Target: a bacterial DM2 domain-containing protein.

Target sequence: MATKKKTAGRKKSAKKTAKRPAARKKAAKKATKKSSGKKRAPNPAFMRPLQPSAKLAAVIGNSPMPRTQVISKLWAYIKRNGLQDAKNRRAINADEKLRPLFNNRSQVTMFDLAKIANQNLS

Starting minibinder: QEEEEVIWDEEDIEDILEFTRAWLRAMAEELYEEYKRNPSEETKEAVEYFYENREEFFEYAKSEVEEKVEEQEEQ

Here is the predicted structure of the unmutated complex.
């Protein structure tokens, strides 16, 4: 009675572990499809297009866009113009376009920039 | 032609993700401050909704960055 339970449980686990890479790859492909479906839409409040203010639009454009695109466009601008501080990667130096957005500060942190950008989206 | 030809390296990936985390922190602070200024079911739900969904947003933003870098490497 007890022997049958142990034998069945151990064999299934051991055999399936040894052969799982192939069967798991098939299951992983199906799970990947479900993950792609899960990825299709984060919460709509996070993906709602937002209108940049005039100050922010001077940097990233006037089109409404989700926050992920604002983040991407801001970073592309910073990188393209070499505005990341050489000594502190988390500090952003203002150029002529960023200066009004930074309220005439010459440098802000990434966190300050995030707060500024969020306050300049509606 | 000016802002769209940026090539991102591995340091950029980490910096963009750090910026994304900072953005989520700033959003959380603003939502909580609005709830404190105007306590209501709507402002409370906004805070709760954000908290429950911020990780999915981060993972989505991360996947977009990784896709862009993969596109760069194929070009």
């Amino acid at each position: 009675m007890a022997t049958k339970k142990k034998t069945a449980g151990r064999k299934k686990s051991a055999k399936k572990t040894a052969k799982r890479p192939a069967a798991r790859k098939k299951a992983a492909k199906k799970a990947t499809k479900k993950s792609s479906g899960k990825k299709r839409a984060p919460n709509p409040a996070f993906m709602r297009p937002l209108q940049p203010s005039a100050k922010l639009a001077a940097v990233i454009g006037n089109s409404p866009m989700p926050r992920t695109q604002v983040i991407s466009k801001l970073w592309a601008y910073i990188k393209r113009n070499g505005l990341q501080d050489a000594k502190n990667r988390r500090a952003i130096n203002a150029d002529e376009k960023l200066r009004p957005l930074f309220n005439n500060r010459s440098q802000v942190t990434m966190f300050d920039l995030a707060k500024i950008a969020n306050q300049n989206l509606s | 032609q000016e802002e769209e030809e940026v090539i991102w390296d591995e340091e950029d990936i980490e910096d963009i993700l750090e910026f994304t985390r900072a953005w989520l922190r700033a959003m959380a602070e603003e939502l909580y401050e609005e709830y404190k200024r105007n306590p209501s079911e709507e402002t409370k739900e906004a805070v709760e909704y954000f908290y429950e969904n911020r990780e999915e947003f981060f993972e989505y933003a991360k996947s977009e960055v990784e896709e862009k870098v993969e596109e760069q490497e194929e070009q």

All structures and outcomes here come from computed predictions, not measurements.

D15S+F19Y, both in helix 1, ranks far lower than the starting design, which remains the baseline. Serine trades D15's salt bridge with target R89 for a hydrogen bond and loses target Q84 and M110. Y19 keeps F19's hydrophobic pocket (target I71, L74, M110, L113 and A114), where its hydroxyl may be costly to bury.

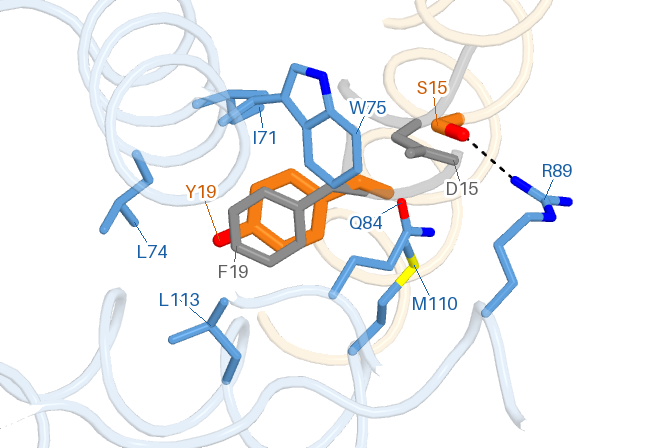
F19Y and D15S near target I71, Q84, R89 and M110, with old side chains gray, new ones orange and target residues blue. Dashes in these pictures mark polar contacts in a single prediction; the description keeps to bonds found in a majority of the models.

F19L+M27F+E67D is a poorer predicted binder. The smaller L19 loses target L74 and A114, while F27, further along helix 1, adds target F46. In helix 2, D67 gives up E67's salt bridge with target K39. The binder also shifts position, so the cause is hard to assign.

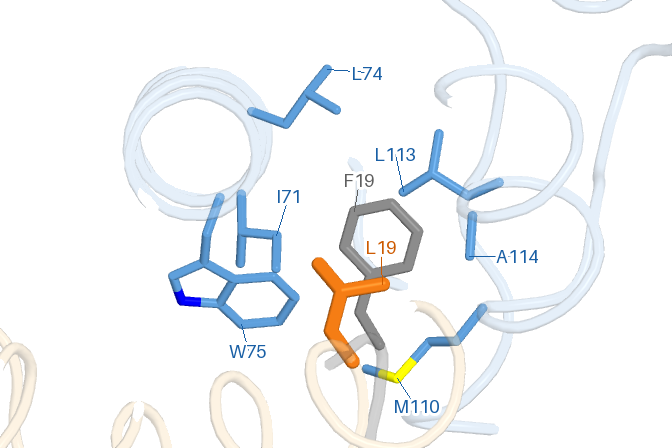
F19L among target I71, L74, M110, L113 and A114.

With E3K+F19K+S63E, predicted binding is sharply reduced. The model cannot place the binder reliably, leaving no new contacts to read. A charge at position 19 probably suits the hydrophobic pocket badly, though the variant also replaces S63, which hydrogen-bonds to target K39, and E3 in the N-terminal loop.

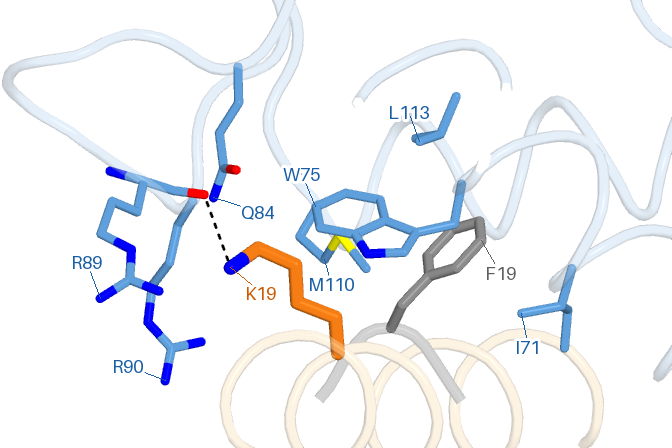
F19K with target I71, W75, M110 and L113.

W8H+R25V+E67D ranks lower. Histidine loses the loop tryptophan's contact with target S72, and D67 again lacks the salt bridge with target K39, perhaps because aspartate is too short. V25 still rests against target F111, as the arginine does.

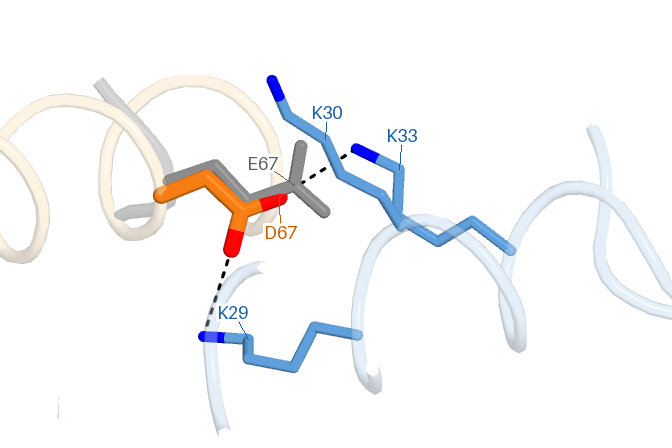
E67D near target K29, K30 and K33, with the old binder overlaid on the new pose.

E2N+F19L+F50H is predicted to be tolerated, and the baseline stays. L19 keeps the pocket apart from target L74, H50 in helix 2 still meets target F46, and position 2 only grazes target R80. The pocket appears not to require an aromatic ring.

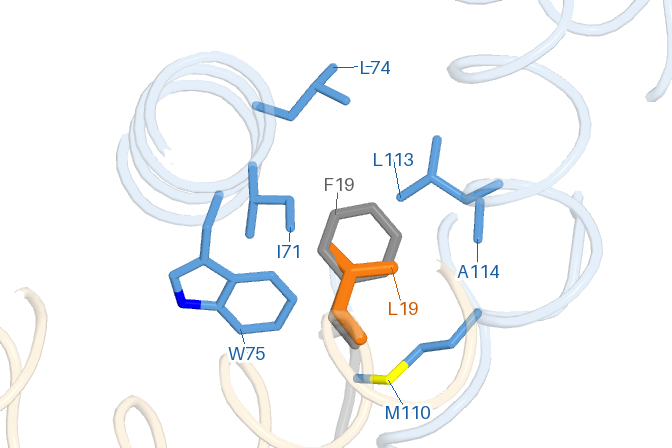
F19L beside target I71, L74, M110 and A114.

E11H+F19W+T20V, all in helix 1, is predicted to be very damaging. H11 loses the salt bridge with target R89, while V20 stays on target I71. W19 adds target W75 and a hydrogen bond to the M110 backbone, but leaves A114. Its bulk may disturb the helix, since binder D15 and E18 both come away from target M110.

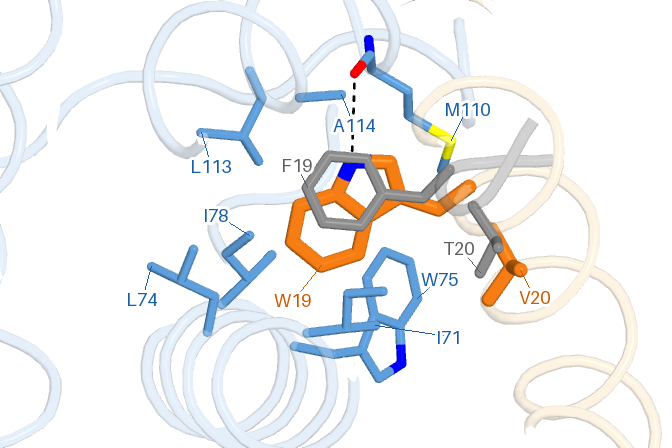
F19W and T20V with target I71, W75, M110 and A114.

E2S+E29M+N53G leaves predicted binding essentially unchanged and is not kept. M29 in helix 1 makes fuller contact with target F111, G53 in helix 2 retains little of N53's contact with target F46, and S2 has no lasting partner. These changes may offset one another or simply matter little.

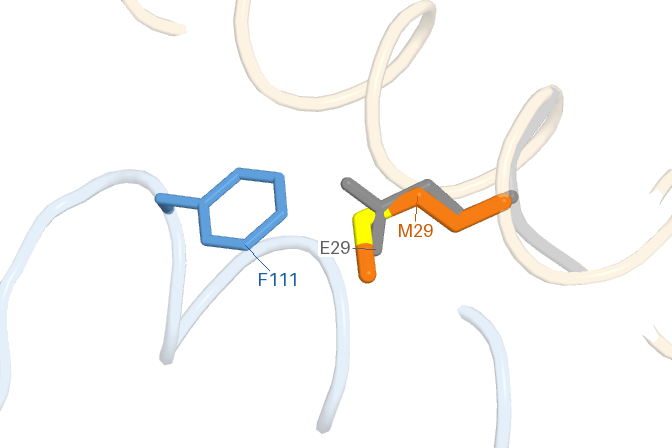
E29M beside target F111.

A22L+A26V ranks higher and becomes the baseline. Both helix 1 alanines grow into larger hydrophobic side chains: L22 adds target M110 to F111, and V26 adds target F111 and N118 to A114 and K115. Binder W23 also gains a hydrogen bond to target N118. Together, the edits probably fill space that the methyl groups leave open.

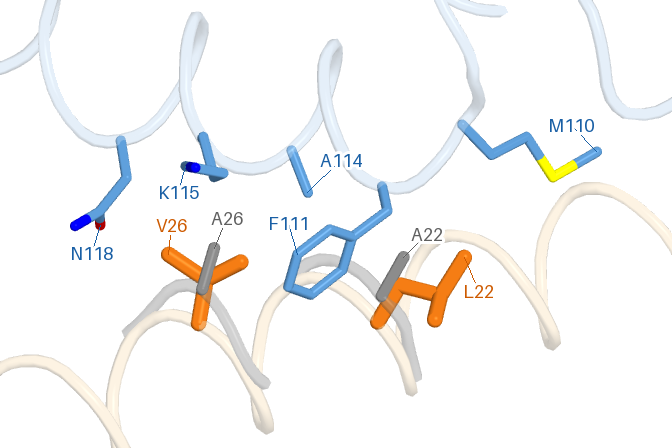
A22L and A26V against target M110, F111, A114, K115 and N118.

F19N+Y60E is far less likely to bind, by the model. N19 hydrogen-bonds to target W75 and the M110 backbone but gives up most of the hydrophobic pocket. In helix 2, E60 keeps target M47 and loses P42 and T68. The new polar bonds seem a poor exchange for the surface both rings cover.

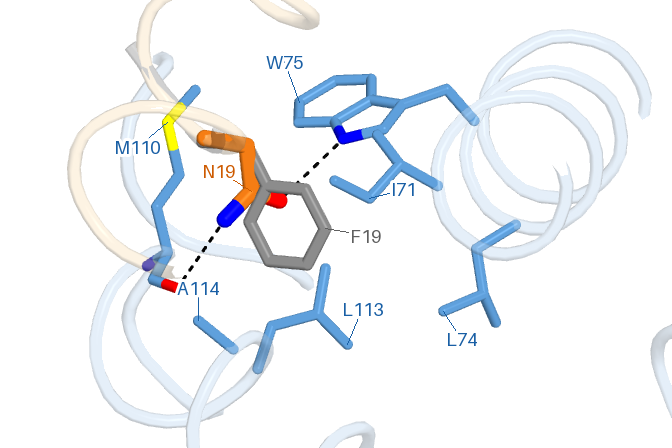
F19N among target I71, W75, M110 and L113.

N53G+R54E ranks about level with the baseline and is not carried forward. G53 loosens the contact with target F46, which position 54 only brushes before and after. Neither helix 2 side chain appears essential here.

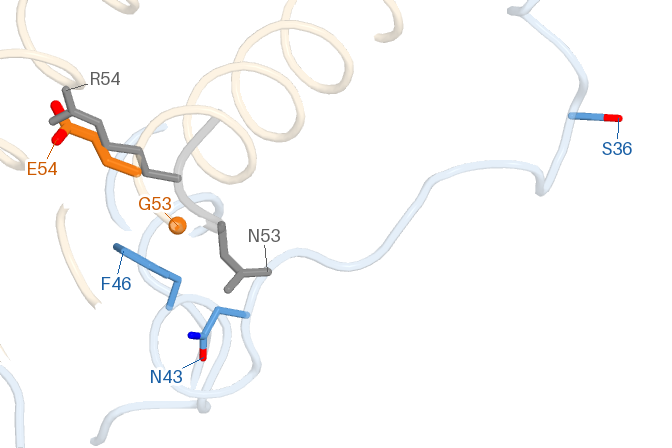
N53G and R54E near target S36, N43 and F46.

F19L+Y51E+K68R is a better predicted binder and the new baseline. L19 holds target M110, L113 and A114 but loses I71, L74 and W75. Binder positions 51 and 68, in helix 2, have no stable target partner before or after. Elsewhere, binder D12 regains its hydrogen bond to target W75, and binder Y60 and E64 engage target K39. Those gains may help, but the edited residues' own contacts do not explain the result.

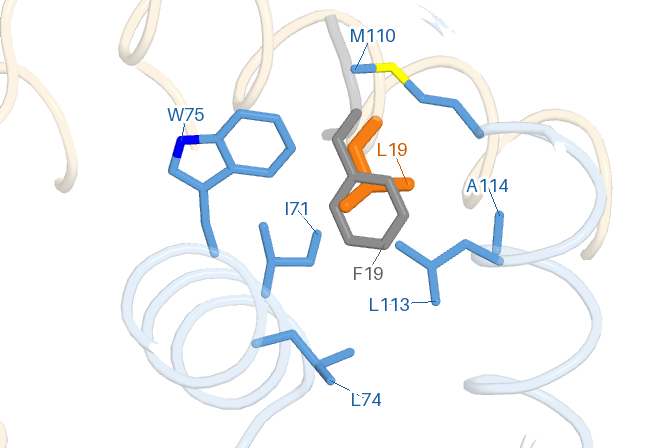
F19L with target I71, W75, M110, L113 and A114.

Predicted binding is reduced by D9N+I16K+S63A. In the loop, neutral N9 loses the salt bridge with target K79. K16 in helix 1 adds target I71 and a hydrogen bond to S72, but its charge may sit poorly beside nonpolar I71. Position 63 stays off the interface.

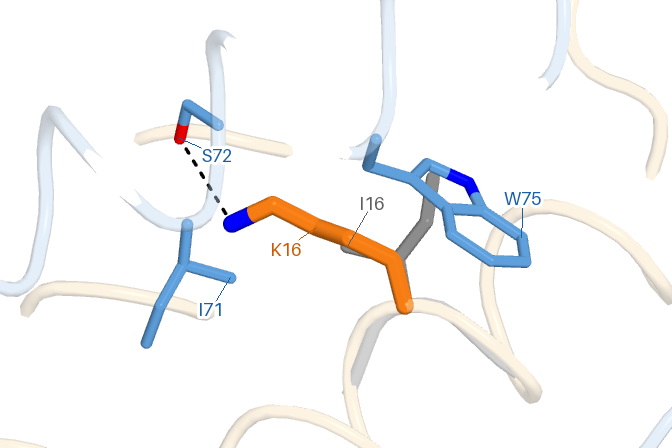
I16K near target I71, S72 and W75, with the old binder overlaid on the new pose.

L22Q+E66R is predicted to be tolerated, without replacing the baseline. Q22 covers target M110 and F111 as leucine does, suggesting that reach matters more here than strict hydrophobicity. Position 66 in helix 2 stays clear of the target, and binder E64 loses its salt bridge with target K39 at no evident cost.

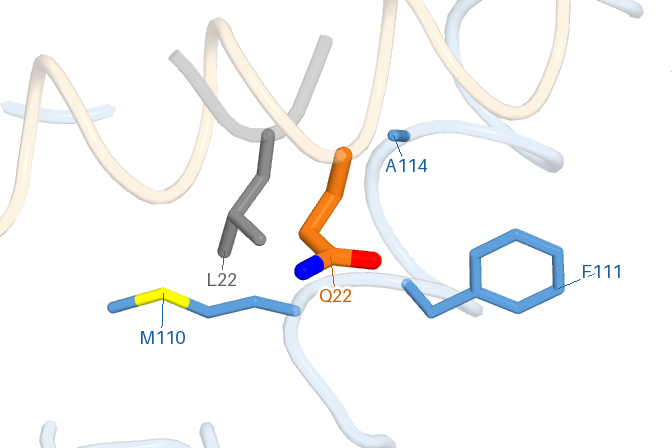
L22Q beside target M110, F111 and A114.

D12W+V26E ranks far lower. Early in helix 1, W12 still lies against target W75 and K79 but lacks the aspartate's hydrogen bond and salt bridge to them. E26 only skims target F111 and K115 and leaves A114 and N118. The likely problem is twofold: a charge is removed where it pairs well, and another is added where valine fits.

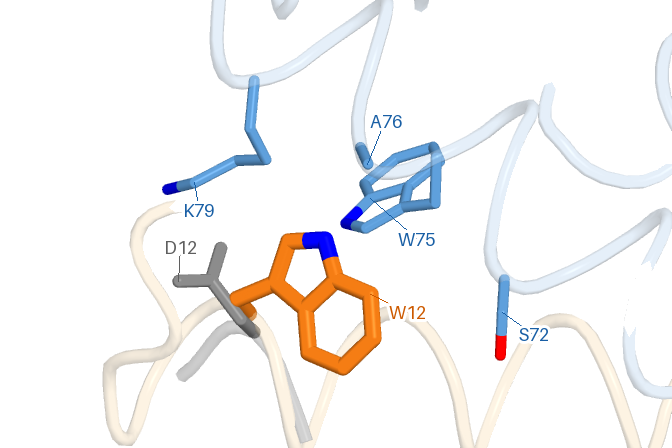
D12W near target S72, W75, A76 and K79.

By the model, L22Q+V26L+E70M is less likely to bind. Q22 now loses target M110, L26 loses target N118, and M70 in helix 2 finds no partner. Since L22Q is tolerated alongside E66R, suspicion falls on leucine fitting position 26 less well than compact valine, though that edit is not isolated.

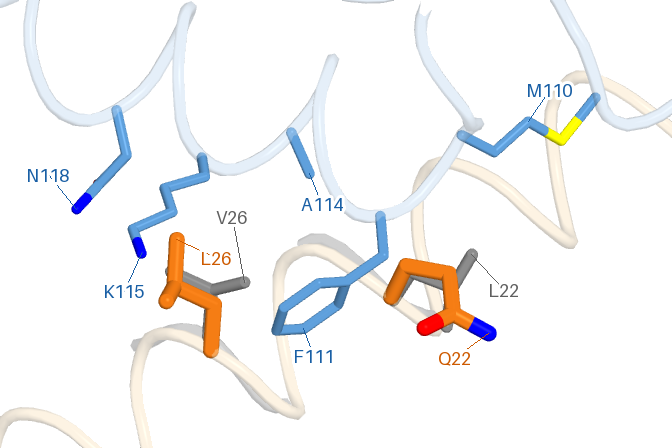
V26L and L22Q by target M110, F111 and N118, with the old binder overlaid on the new pose.

E2N+N53G+E59Q is predicted to be advantageous, and all three edits enter the baseline. N2 and G53 make only glancing contact with target R80 and F46, respectively, and Q59 in helix 2 makes none that persists. Binder V6 gains target R80, and binder R54 settles against target F46. The benefit may be indirect, as E2N and N53G also occur in variants that rank level.

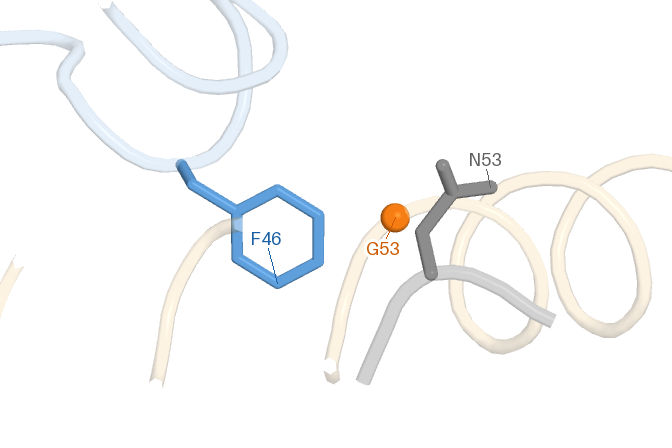
N53G beside target F46.

Predicted binding is about the same with I7K+D15N+Y49V, so the baseline holds. N15 loses the salt bridges with target R89 and R90 and the hydrogen bond to Q84, but gains M110. V49 in helix 2 loses the hydrogen bond to target N43, and loop position 7 still only grazes target K79. These polar bonds seem dispensable, unless gains such as binder L19 reaching target I71 compensate.

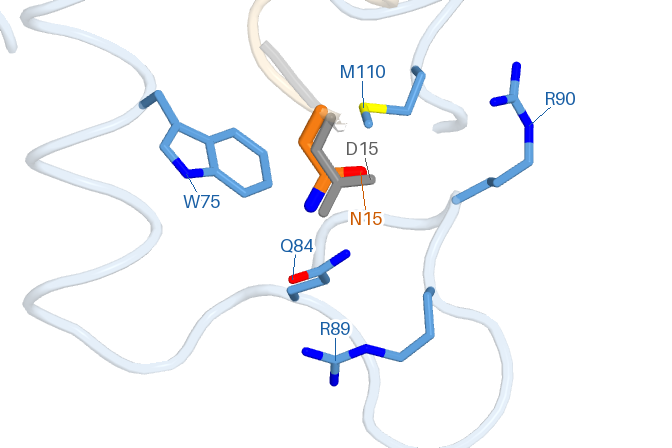
D15N among target W75, Q84, R89, R90 and M110.

D12N+E18Y+Y60W is a much poorer predicted binder. N12 loses target W75 and holds K79 by a hydrogen bond instead of a salt bridge. Y18 in helix 1 keeps target R90 and M110. W60 leaves the target's K39–P42 loop, keeping M47 and adding T68. The binder moves and its N-terminal loop sheds contacts, so the damage may come from several places.

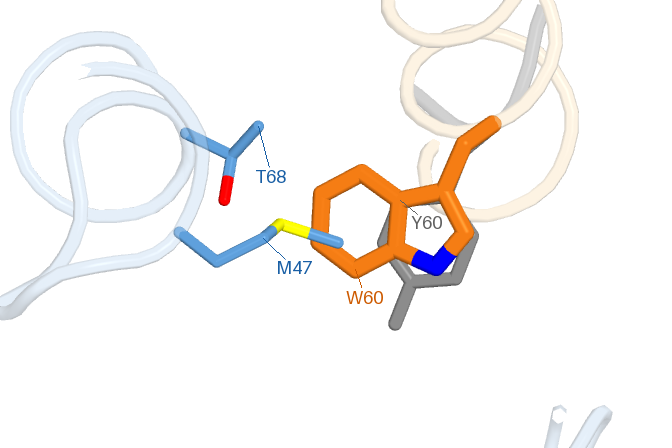
Y60W near target M47 and T68, with the old binder overlaid on the new pose.

V6E+L22Y ranks lower. In the loop, E6 keeps target R80 but loses A76 and K79, and binder D9 loses its salt bridge with target K79. Y22 retains target M110 and F111 and adds a hydrogen bond to R90. The loosened loop plausibly outweighs that gain.

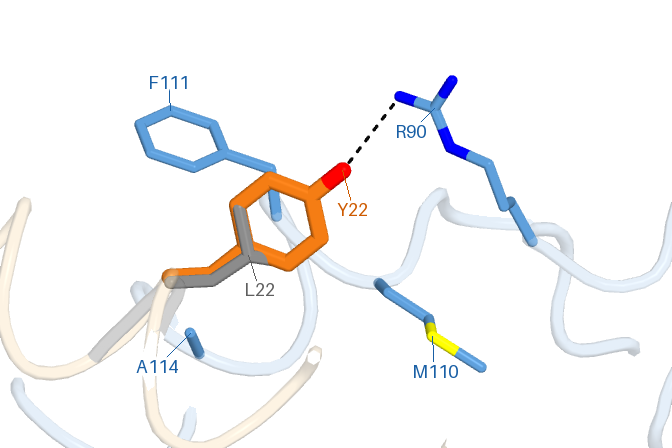
L22Y by target R90, M110 and F111, with the old binder overlaid on the new pose.

The best design overall carries E2N+F19L+A22L+A26V+Y51E+N53G+E59Q+K68R. It ranks far higher than the start, and its interface is predicted with confidence.

Final sequence: QNEEEVIWDEEDIEDILELTRLWLRVMAEELYEEYKRNPSEETKEAVEYFEEGREEFFQYAKSEVEERVEEQEEQ

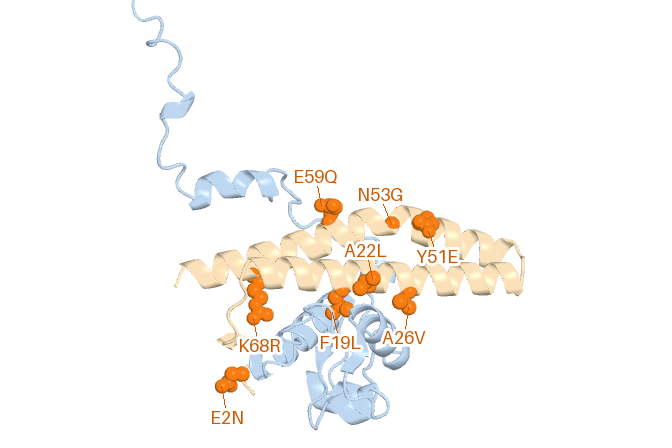
The final complex, with the target pale blue, the binder pale orange and side chains that differ from the start as orange spheres.

The predictions favor a hydrophobic face on helix 1 against target M110, F111, L113 and A114. On the binder, that means leucine or phenylalanine at 19, a side chain with leucine's reach at 22 (glutamine can serve), and compact valine at 26. Binder W23, never edited, lies between the target's R67–I71 and A114–L121 stretches and hydrogen-bonds to N118.

Around this core, the favored designs keep acidic D9 and D12 paired with target K79, I16 against target W75, and V6 and W8 along the target helix around A76. From helix 2, binder F50 and F57 cover target F46, while binder Y60 follows the target's K39–P42 loop.

The predictions argue against lysine, asparagine, tyrosine or tryptophan at binder position 19, glutamate or leucine at 26, a charge at 6 or 16, and replacing D12 or Y60. Each of these preferences is inferred from edits made in combination. Across them, added hydrogen bonds do not appear to make up for a poorer hydrophobic fit.